The target is a DAGKc domain-containing protein from Pentapetalae, the large plant group that includes most familiar flowering crops. DAGKc is the catalytic domain of diacylglycerol kinases.

Target sequence: MSLIRGWNSFKRKLEPLMAGSKYDADFLKEFYIPTYIFSGETNISDVPDAPKYPVLVFINSKSGGQLGGDLLVTYRTLLNERQVTDLGEEAPDKVLRRLYISLEKLKQENDKFAAKIYERLRIIVAGGDGTAGWLLGVLCDLKLSHPPPIATVPLGTGNNLPFAFGWLASSHEDENSEGRFL

The starting binder is a minibinder of 63 residues.

Starting binder sequence: MRKIISYFFALKDKNGDLLLLFAQEGKKSDEEIEEIAEKAIEQLGMEVDRVEVLRVELEVEDN

This is the structural model for those sequences.
């Protein structure tokens, strides 16, 4: 259950964690992308409301040793496994191209759920500053009408946060990037 | 069997919109969790209204 400590006027709410049997469904549902989005198959089943924050996660599992592998397992257990890419196993350009081909197909079929995924998609990169630059380059090459923002996050070793983080967005207004990490 | 313990941090603005999501691996004290959240807010550089933390425990086979 949520715990509010007597913090100062900023009022930062640090929710105590349920060691839930498996998941807090209300927390996780806003990130989840159903499998048909990745396959591009026309969906005739009811789907829930579109997630507010659909994510793709790219992890260099070899960074941070065992903790990188543990993070990979955790993400793949909590999300759709297709949302999570180990950079040691698959190149991110292949993953992104397949997804955007699928999304464009579904959007052309008037799939409003897929359209919201396209609009709301966010990318998380865990580990390695160079990976975010690589992914930004891939996104630029795809020439998307609405490119997803990218955030770089630490792999979670200790209390130190070894990189800056925040959402990065490509801008093509005059080819200047407004990202915090570029 | 060993346990994987992970903490997911969601930083949100005053409207409840997500500003950042990240994970930390390994058991942490309440003090460590607060320090991580405070550093994340500082490094993000945006106005954060609240931080939500989900603790996850998974059991995996030893190998």
């Amino acid at each position: 259950m949520s715990l509010i400590r007597g913090w100062n006027s900023f009022k930062r709410k640090l929710e105590p964690l349920m060691a839930g049997s498996k998941y807090d469904a209300d927390f996780l549902k806003e990130f989840y992308i159903p499998t048909y989005i990745f396959s591009g198959e026309t969906n005739i089943s009811d789907v829930p409301d579109a997630p507010k924050y659909p994510v793709l996660v790219f992890i260099n599992s070899k960074s941070g040793g065992q903790l990188g592998g543990d993070l990979l397992v955790t993400y793949r257990t909590l999300l759709n496994e297709r949302q999570v890419t180990d950079l040691g196993e698959e190149a991110p350009d292949k993953v992104l191209r397949r997804l955007y081909i699928s999304l464009e197909k579904l959007k052309q079929e008037n799939d409003k759920f897929a359209a919201k995924i396209y609009e709301r998609l966010r990318i998380i990169v865990a580990g390695g500053d160079g990976t975010a630059g690589w992914l930004l380059g891939v996104l630029c090459d795809l020439k998307l009408s609405h490119p997803p923002p990218i955030a770089t996050v630490p792999l979670g070793t200790g209390n130190n946060l070894p990189f800056a983080f925040g959402w990065l967005a490509s801008s093509h207004e005059d080819e200047n990037s407004e990202g915090r990490f570029l | 069997m060993r346990k994987i313990i992970s903490y997911f941090f969601a930083l949100k603005d005053k409207n409840g919109d997500l500003l950042l999501l990240f994970a930390q691996e390994g058991k942490k004290s309440d003090e460590e969790i607060e320090e991580i959240a405070e550093k994340a807010i500082e490094q993000l550089g945006m106005e954060v209204d609240r931080v939500e933390v989900l603790r996850v425990e998974l059991e995996v086979e030893d190998n």

Every structure and every effect on binding described here came out of a structure prediction model and its scoring of the interface; nothing was measured, and whether any of these designs binds is unknown.

The site on the target is mixed. One helix offers F27, L28, E30 and F31, and another offers D70, L71, T74, Y75, T77 and L78. Near the start of the chain, W7, F10, K11 and K13 lead into a short strand with L14 and E15. Loops supply Y53 and a stretch from P154 to W167. Greasy and aromatic surface therefore lies close to charged and polar groups.

The binder meets this site with three strands and a helix. In the starting model, strand 1 placed F8 against the target's F27, T74, Y75 and L78, while R2 formed a salt bridge with D70. The loop residue L18 sat against F31 and Y53. Strand 2 ran past G156 and D70, the helix reached W7, N159 and L161, and strand 3 covered L14, F27, T74 and T77. Each variant below was built on the best design so far, which at first was this starting binder.

Variant 1: Q24→R

This edit replaced Q24, in strand 2 of the binder, with arginine. If tested, it was expected to come out behind the best design so far, so Q24 stayed. The glutamine had rested against the target's G156. The arginine side chain instead hydrogen-bonded to the backbone of N160, and the whole binder moved somewhat in the model. Contacts from A23 to Y75 and from E25 to D70 were lost. Perhaps the longer, charged side chain was too large to fit without disturbing its neighbors.

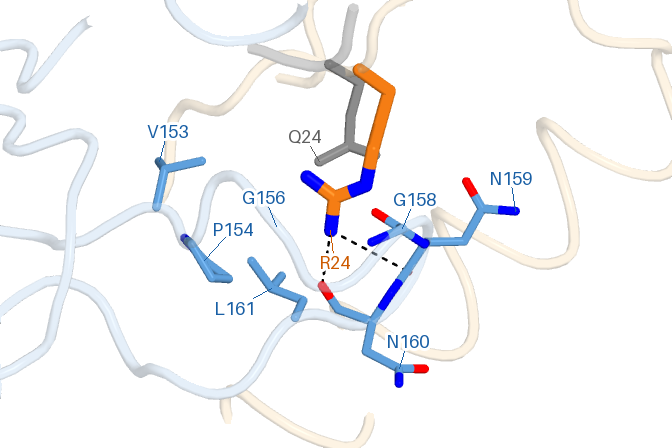
Close-up of Q24→R with target residues V153, P154, G156, G158, N159, N160 and L161; the old side chain is gray, the new one orange and the target's residues blue. In every panel, a dashed line is a polar contact in that particular model; the discussion ignores those that don't recur across predictions.

Variant 2: F8→W

Here F8, in strand 1 of the binder, became tryptophan. As a variant of the best design so far, it was predicted to be a weaker binder of the target, and F8 was kept. The phenylalanine had been in contact with F27, T74, Y75 and L78, a largely greasy patch between two target helices. With tryptophan, the model gave no placement reliable enough to interpret. Tryptophan is the bulkier residue, so crowding is a reasonable guess.

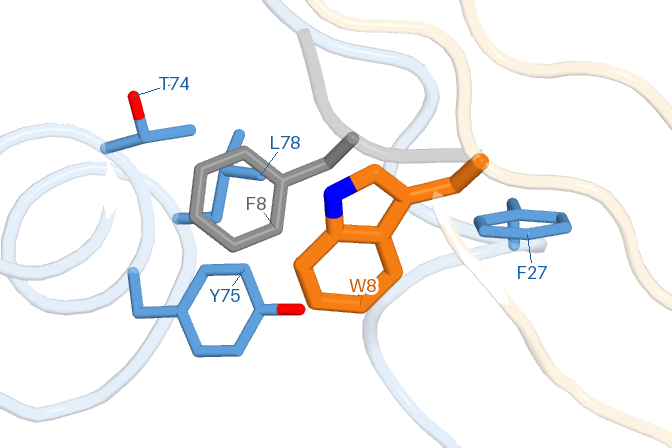
Close-up of F8→W with target residues F27, T74, Y75 and L78.

Variant 3: I36→T

This edit put threonine in place of I36, on the binder's helix. For this variant, predicted binding to the target probably persisted unchanged, and the best design so far was not replaced. I36 had only grazed N159 and L161, and T36 made no lasting contact at all. Elsewhere, Q43 gained a contact with P162 and M46 one with L182, while L18 lost F31. The original side chain probably contributed little, so there was little to lose.

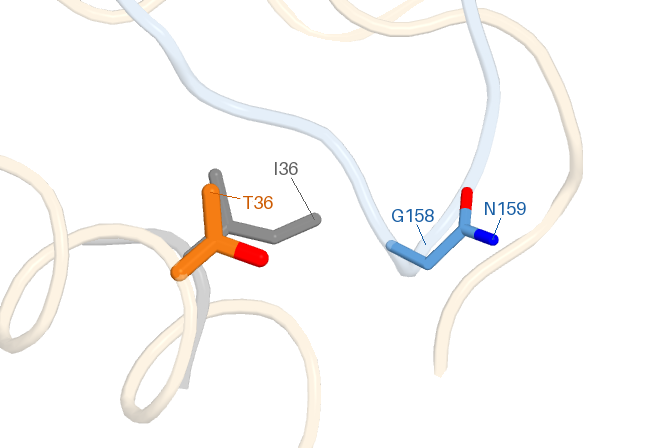
Close-up of I36→T with target residues G158 and N159.

Variant 4: L58→A

L58, near the end of strand 3 in the binder, was cut back to alanine. If tested, this variant was expected to come out far behind the best design so far, and L58 was retained. The leucine had lain against T74 and T77 on a target helix. After the edit, the modelled interface was too uncertain to read contact by contact. Alanine is much smaller, so lost greasy surface at this spot is the likely reason.

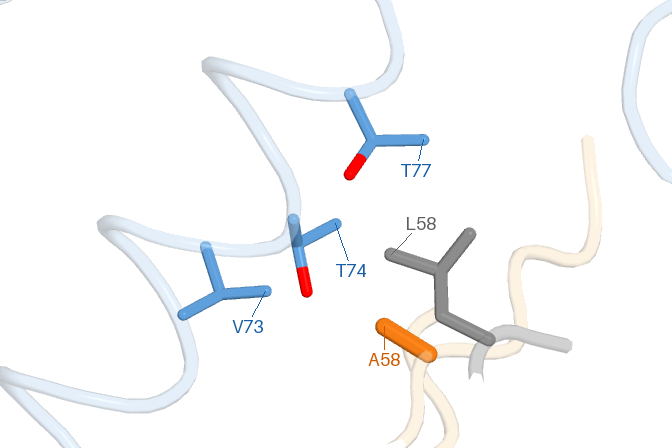
Close-up of L58→A with target residues V73, T74 and T77.

Variant 5: V53→K/L58→I

Two strand 3 residues of the binder changed together: V53 to lysine and L58 to isoleucine. As a variant of the best design so far, the pair was predicted to be a much weaker binder of the target, and neither edit was carried forward. V53 had touched the target's L14, and L58 had touched T74 and T77. Neither new side chain had a dependable position in the model. A lysine charge facing greasy L14 is a plausible cause, but this variant alone could not separate the two edits.

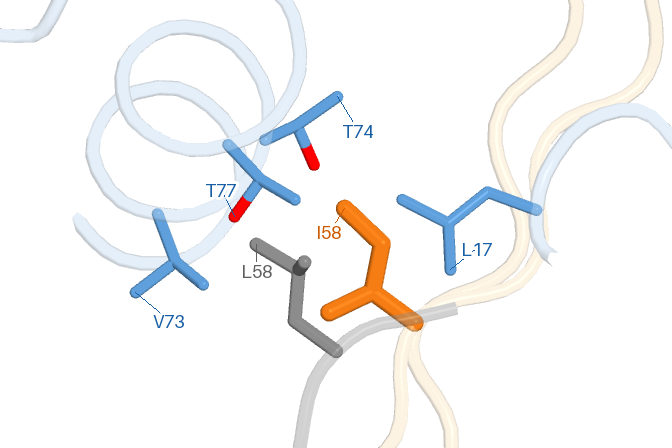
Close-up of L58→I with target residues L17, V73, T74 and T77.

Variant 6: F8→L/E52→Q

This variant joined F8→L in strand 1 with E52→Q in strand 3 of the binder. For it, predicted binding to the target probably improved, and both edits were carried forward. L8 made lighter contact than the phenylalanine had, just meeting F27, L28, Y75 and L78. E52 had only brushed K13 and F27, whereas Q52 settled against F27. The binder also moved: K12 gained a salt bridge with E30, E25 a hydrogen bond to T74 and I41 a contact with L3, while L18 lost its backbone hydrogen bond to Y53 and L58 its contact with T74. Losing a charge beside F27 may have helped, though the share of each edit is unknown.

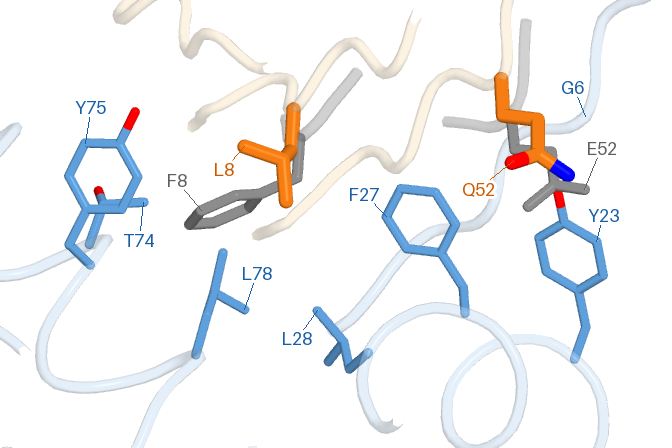
Close-up of F8→L/E52→Q with target residues G6, Y23, F27, L28, T74, Y75 and L78.

Variant 7: L54→F

L54, in strand 3 of the binder, was exchanged for phenylalanine. If tested, this variant was expected to come out behind the best design so far, and L54 remained. The leucine had nestled among D24, F27 and L28. The phenylalanine kept F27 but turned toward R12 and L14, and the binder shifted. L58 regained T74 and L18 regained its backbone hydrogen bond to Y53, yet the K12 salt bridge with E30 and the contact between Q52 and F27 disappeared. The larger aromatic ring probably did not fit where leucine had.

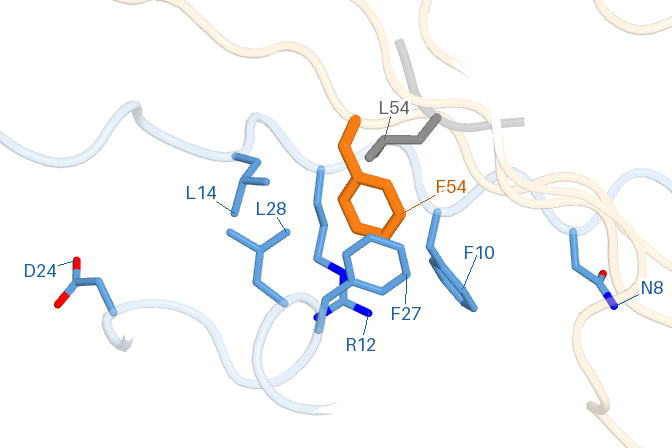
Close-up of L54→F with target residues N8, F10, R12, L14, D24, F27 and L28.

Variant 8: L54→M/E57→Q

Position 54 changed again, this time to methionine, together with E57→Q, also in the binder's strand 3. As a variant of the best design so far, this pair was predicted to be a weaker binder of the target, so both original residues stayed. M54 kept D24, F27 and L28 and added L78. Residue 57 had no lasting contact before or after. V56 even gained Y23 as the binder shifted. The contacts do not explain this result, and the two edits cannot be told apart.

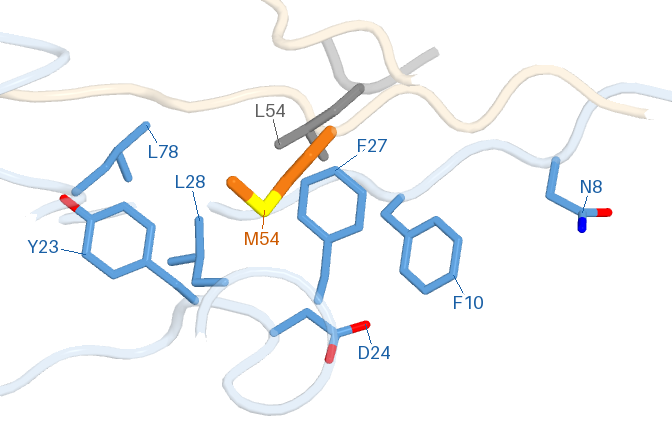
Close-up of L54→M with target residues N8, F10, Y23, D24, F27, L28 and L78.

Variant 9: I41→M/L58→I

I41, on the binder's helix, became methionine, and L58, in strand 3, became isoleucine. For this variant, predicted binding to the target probably improved, and both edits were carried forward. M41 exchanged a contact with L3 for one with the aromatic F10. I58 touched both T74 and T77, where L58 had lately touched only T77. Further gains included a salt bridge between R50 and E15 and a backbone hydrogen bond from V48 to K13. Methionine's long, flexible side chain may suit F10, but the credit belongs to the pair. The result also suggests that L58→I was not what hurt variant 5, which puts suspicion on V53→K.

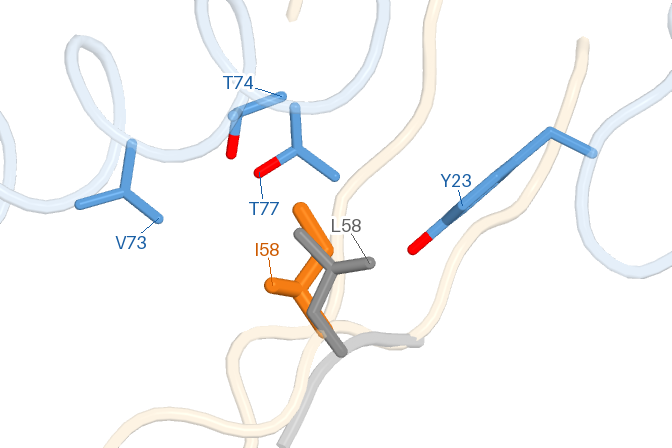
Close-up of L58→I, the old binder laid onto the new pose, with target residues Y23, V73, T74 and T77.

Variant 10: Q24→D

Q24 in strand 2 was revisited, with aspartate as the replacement. If tested, this variant was expected to come out level with the best design so far, which was kept. Q24 had been hydrogen-bonding to the backbone of N160; D24 merely skimmed G156 and T157. The binder moved, V51 gained W7, and M41's contact with F10, V48's hydrogen bond to K13 and R50's salt bridge with E15 all went. Why such losses left the prediction level is not clear from the contacts.

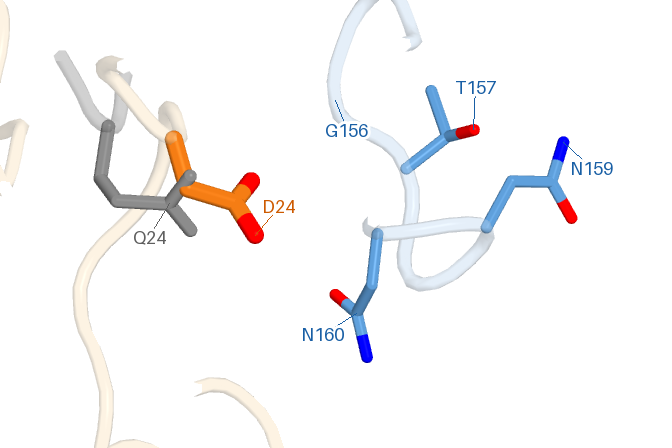
Close-up of Q24→D with target residues G156, T157, N159 and N160.

Variant 11: D17→E/L18→K

Two neighboring loop residues of the binder changed: D17 to glutamate and L18 to lysine. As a variant of the best design so far, the pair was predicted to be a weaker binder of the target, and it was set aside. On paper it gained contacts. E17 formed a salt bridge with the target's K52 and a hydrogen bond to Y53, while K18 touched F27, F31 and Y53, with backbone hydrogen bonds to Y53 and R122. Against that, G16 lost its backbone hydrogen bond to Y53, and L21 lost I124. Placing a charge beside the greasy F27 and F31 may have outweighed the gains, though the edits were not separated.

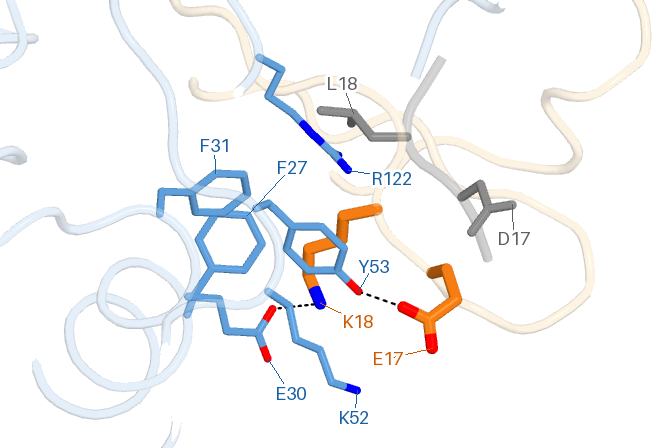
Close-up of D17→E/L18→K with target residues F27, E30, F31, K52, Y53 and R122.

Variant 12: L18→I

L18 was then changed alone, to isoleucine. For this variant, predicted binding to the target probably deteriorated, so L18 stayed. I18 still touched F31 and Y53 and added a backbone hydrogen bond to Y53. Nearby, however, G16 lost its own hydrogen bond to Y53, L8 lost L78 and Q52 lost L17. Isoleucine is as greasy as leucine but branches nearer the backbone, so shape may matter here as well as polarity.

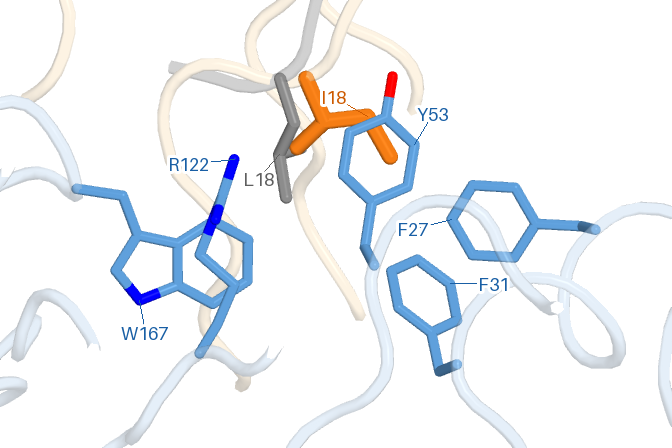
Close-up of L18→I with target residues F27, F31, Y53, R122 and W167.

Variant 13: E38→F

E38, on the binder's helix, was replaced by phenylalanine. If tested, this variant was expected to come out level with the best design so far, and E38 was kept. The glutamate had only skimmed F10, while F38 lay against both W7 and F10. K12 also reached Y53, and E34 reached L14. The added aromatic contact brought no predicted gain, and the contacts do not show what offset it.

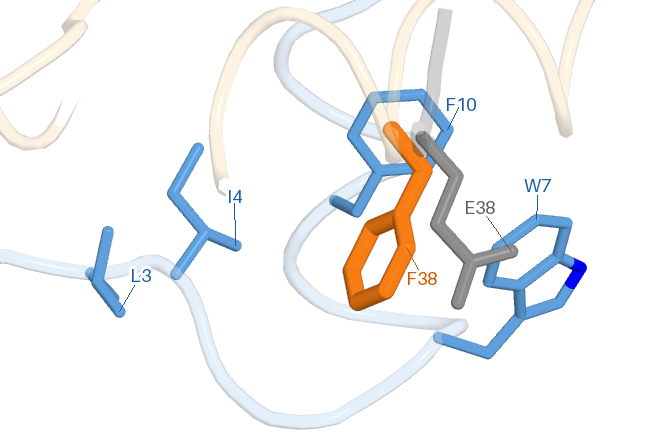
Close-up of E38→F with target residues L3, I4, W7 and F10.

Variant 14: G16→I/E25→D

This variant combined G16→I, in a binder loop, with E25→D, in strand 2. As a variant of the best design so far, it was predicted to be a much weaker binder of the target, and both original residues were retained. G16 had offered a backbone hydrogen bond to Y53. E25 had contacted L67, D70 and L71 and hydrogen-bonded to T74. Neither replacement could be placed with any confidence. Adding a bulky side chain where glycine had none is one likely problem, but the blame cannot be divided.

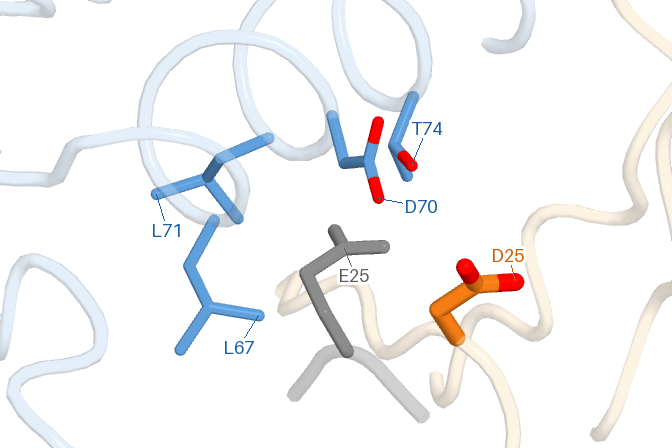
Close-up of E25→D, the variant laid onto the earlier design's pose, with target residues L67, D70, L71 and T74.

Variant 15: L8→E/E38→A

In strand 1 L8 became glutamate, and on the helix E38 became alanine. For this variant, predicted binding to the target probably persisted unchanged, and the best design so far stood. L8 had touched F27 and L78, while E8 came only marginally near W167. A38 had no steady partner. The binder now sat differently on the target, so the level result says little about whether glutamate would suit the original position beside F27.

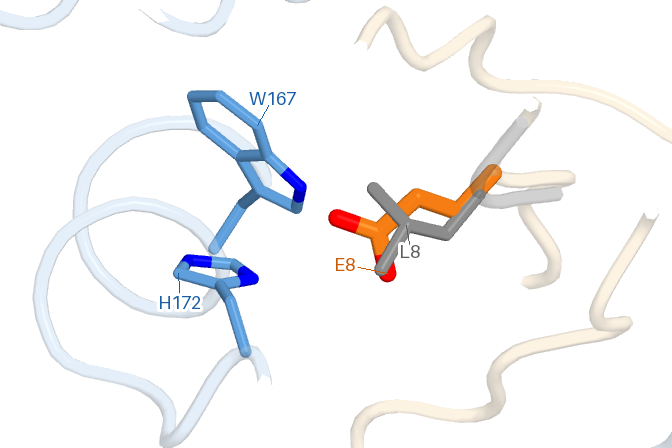
Close-up of L8→E, the old binder laid onto the new pose, with target residues W167 and H172.

Variant 16: E38→D/D49→E

E38 on the helix became aspartate, and D49, at the start of strand 3, became glutamate. If tested, this variant was expected to come out level with the best design so far, which was again kept. D38 touched L3 instead of skimming F10, and E49 lost the faint contact D49 had made with K13. With a shift of the binder, Q52 lost L17 and V56 lost Y23. Both edits preserved the negative charge, which may be why so little changed.

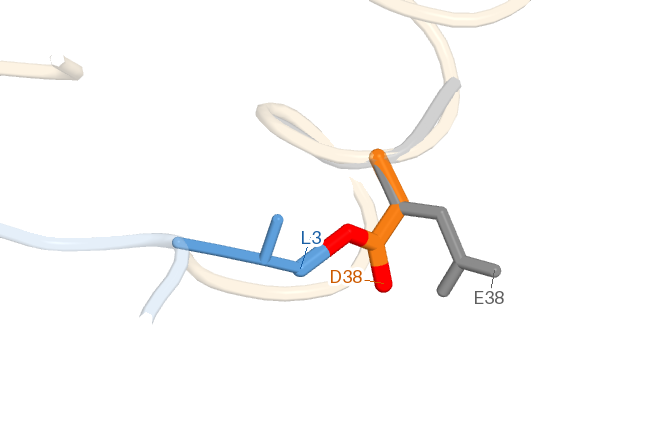
Close-up of E38→D, the old binder laid onto the new pose, with target residue L3.

Variant 17: E25→L

E25, in strand 2 of the binder, was replaced by leucine. As a variant of the best design so far, it was predicted to be a stronger binder of the target, and L25 was carried forward. The glutamate had touched L67, D70 and L71 and hydrogen-bonded to T74. The leucine gave up that hydrogen bond but kept L67 and D70, added T157, and was accompanied by a backbone-to-backbone hydrogen bond with G156. Removing a negative charge next to the target's own negative D70 probably helped.

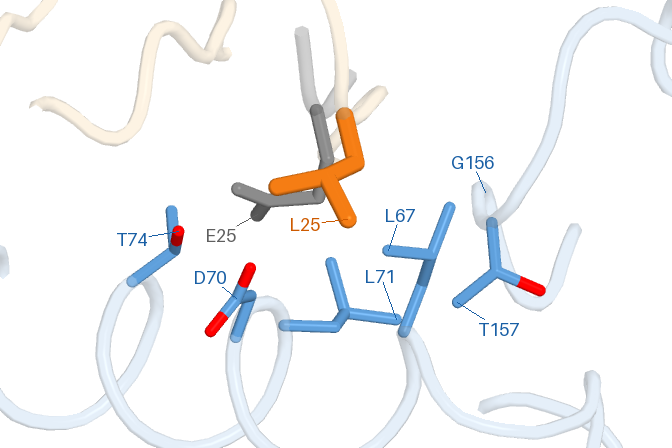
Close-up of E25→L with target residues L67, D70, L71, T74, G156 and T157.

Variant 18: L25→V

The new leucine at position 25 was exchanged for valine. For this variant, predicted binding to the target probably improved again, and V25 was carried forward. V25 touched D70 and L71 rather than L67, D70 and T157, and the backbone pairing with G156 was preserved. Valine is smaller but favors strands, which may have counted for more than the extra reach of leucine.

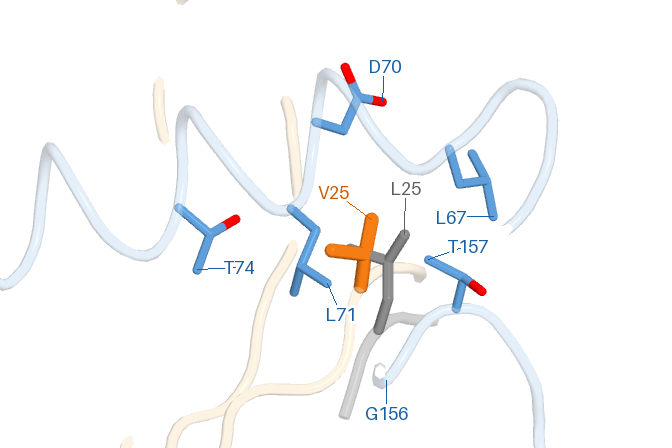
Close-up of L25→V with target residues L67, D70, L71, T74, G156 and T157.

The best design overall

Variant 18 was the overall best, predicted to be far better than the starting binder. It differs from the start at five positions: L8, V25, M41, Q52 and I58.

Final binder sequence: MRKIISYLFALKDKNGDLLLLFAQVGKKSDEEIEEIAEKAMEQLGMEVDRVQVLRVEIEVEDN

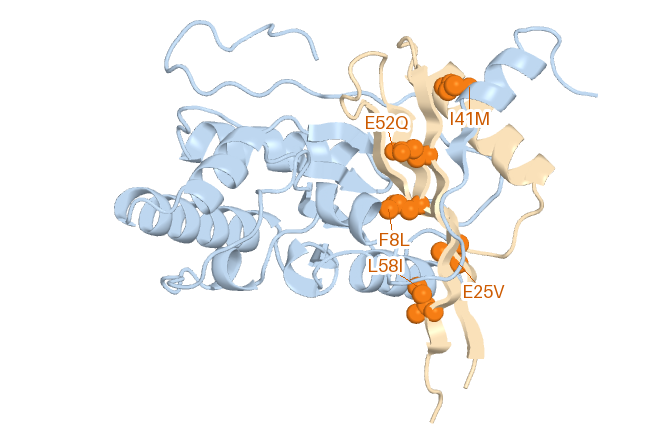
The whole final complex, with the target in pale blue, the binder in pale orange and the side chains that differ from the start as orange spheres.

What this target wants from a binder

The predictions favor a greasy strand 3. Position 58 needs a branched, greasy side chain against T74 and T77: alanine was predicted to be far worse, while isoleucine appeared in a winning pair. Position 54 is best left as leucine among L17, D24, F27 and L28, since phenylalanine fell behind, as did methionine when paired with another edit. Valine at 53 faces L14, and lysine there is best avoided, although it was tested only in a pair. Glutamine at 52, against F27, came with an improvement shared with L8.

In strand 1, position 8 favors a side chain that is not too large for the surface around F27 and L78. Tryptophan fell behind, and leucine was part of a winning pair. In strand 2, position 25 favors a greasy residue beside D70 and L71, with valine ahead of leucine and leucine ahead of glutamate. At position 24, arginine is to be avoided, while aspartate was no better than glutamine.

The loop favors leucine at 18, against F31 and Y53; isoleucine was predicted to be worse, and so was lysine alongside a second edit. Glycine at 16, whose backbone meets Y53, is prudent to keep, though its replacement was tested only together with E25→D.

The helix appears more forgiving. Position 36 tolerated threonine, and position 38 tolerated every change tried, two of them in pairs. Methionine at 41, against F10, came with a gain shared with I58. The wider lesson is that extra contacts alone did not predict success: several variants gained them and still came out level or behind. The predictions favored side chains whose size and polarity matched the target surface while the rest of the interface held its place.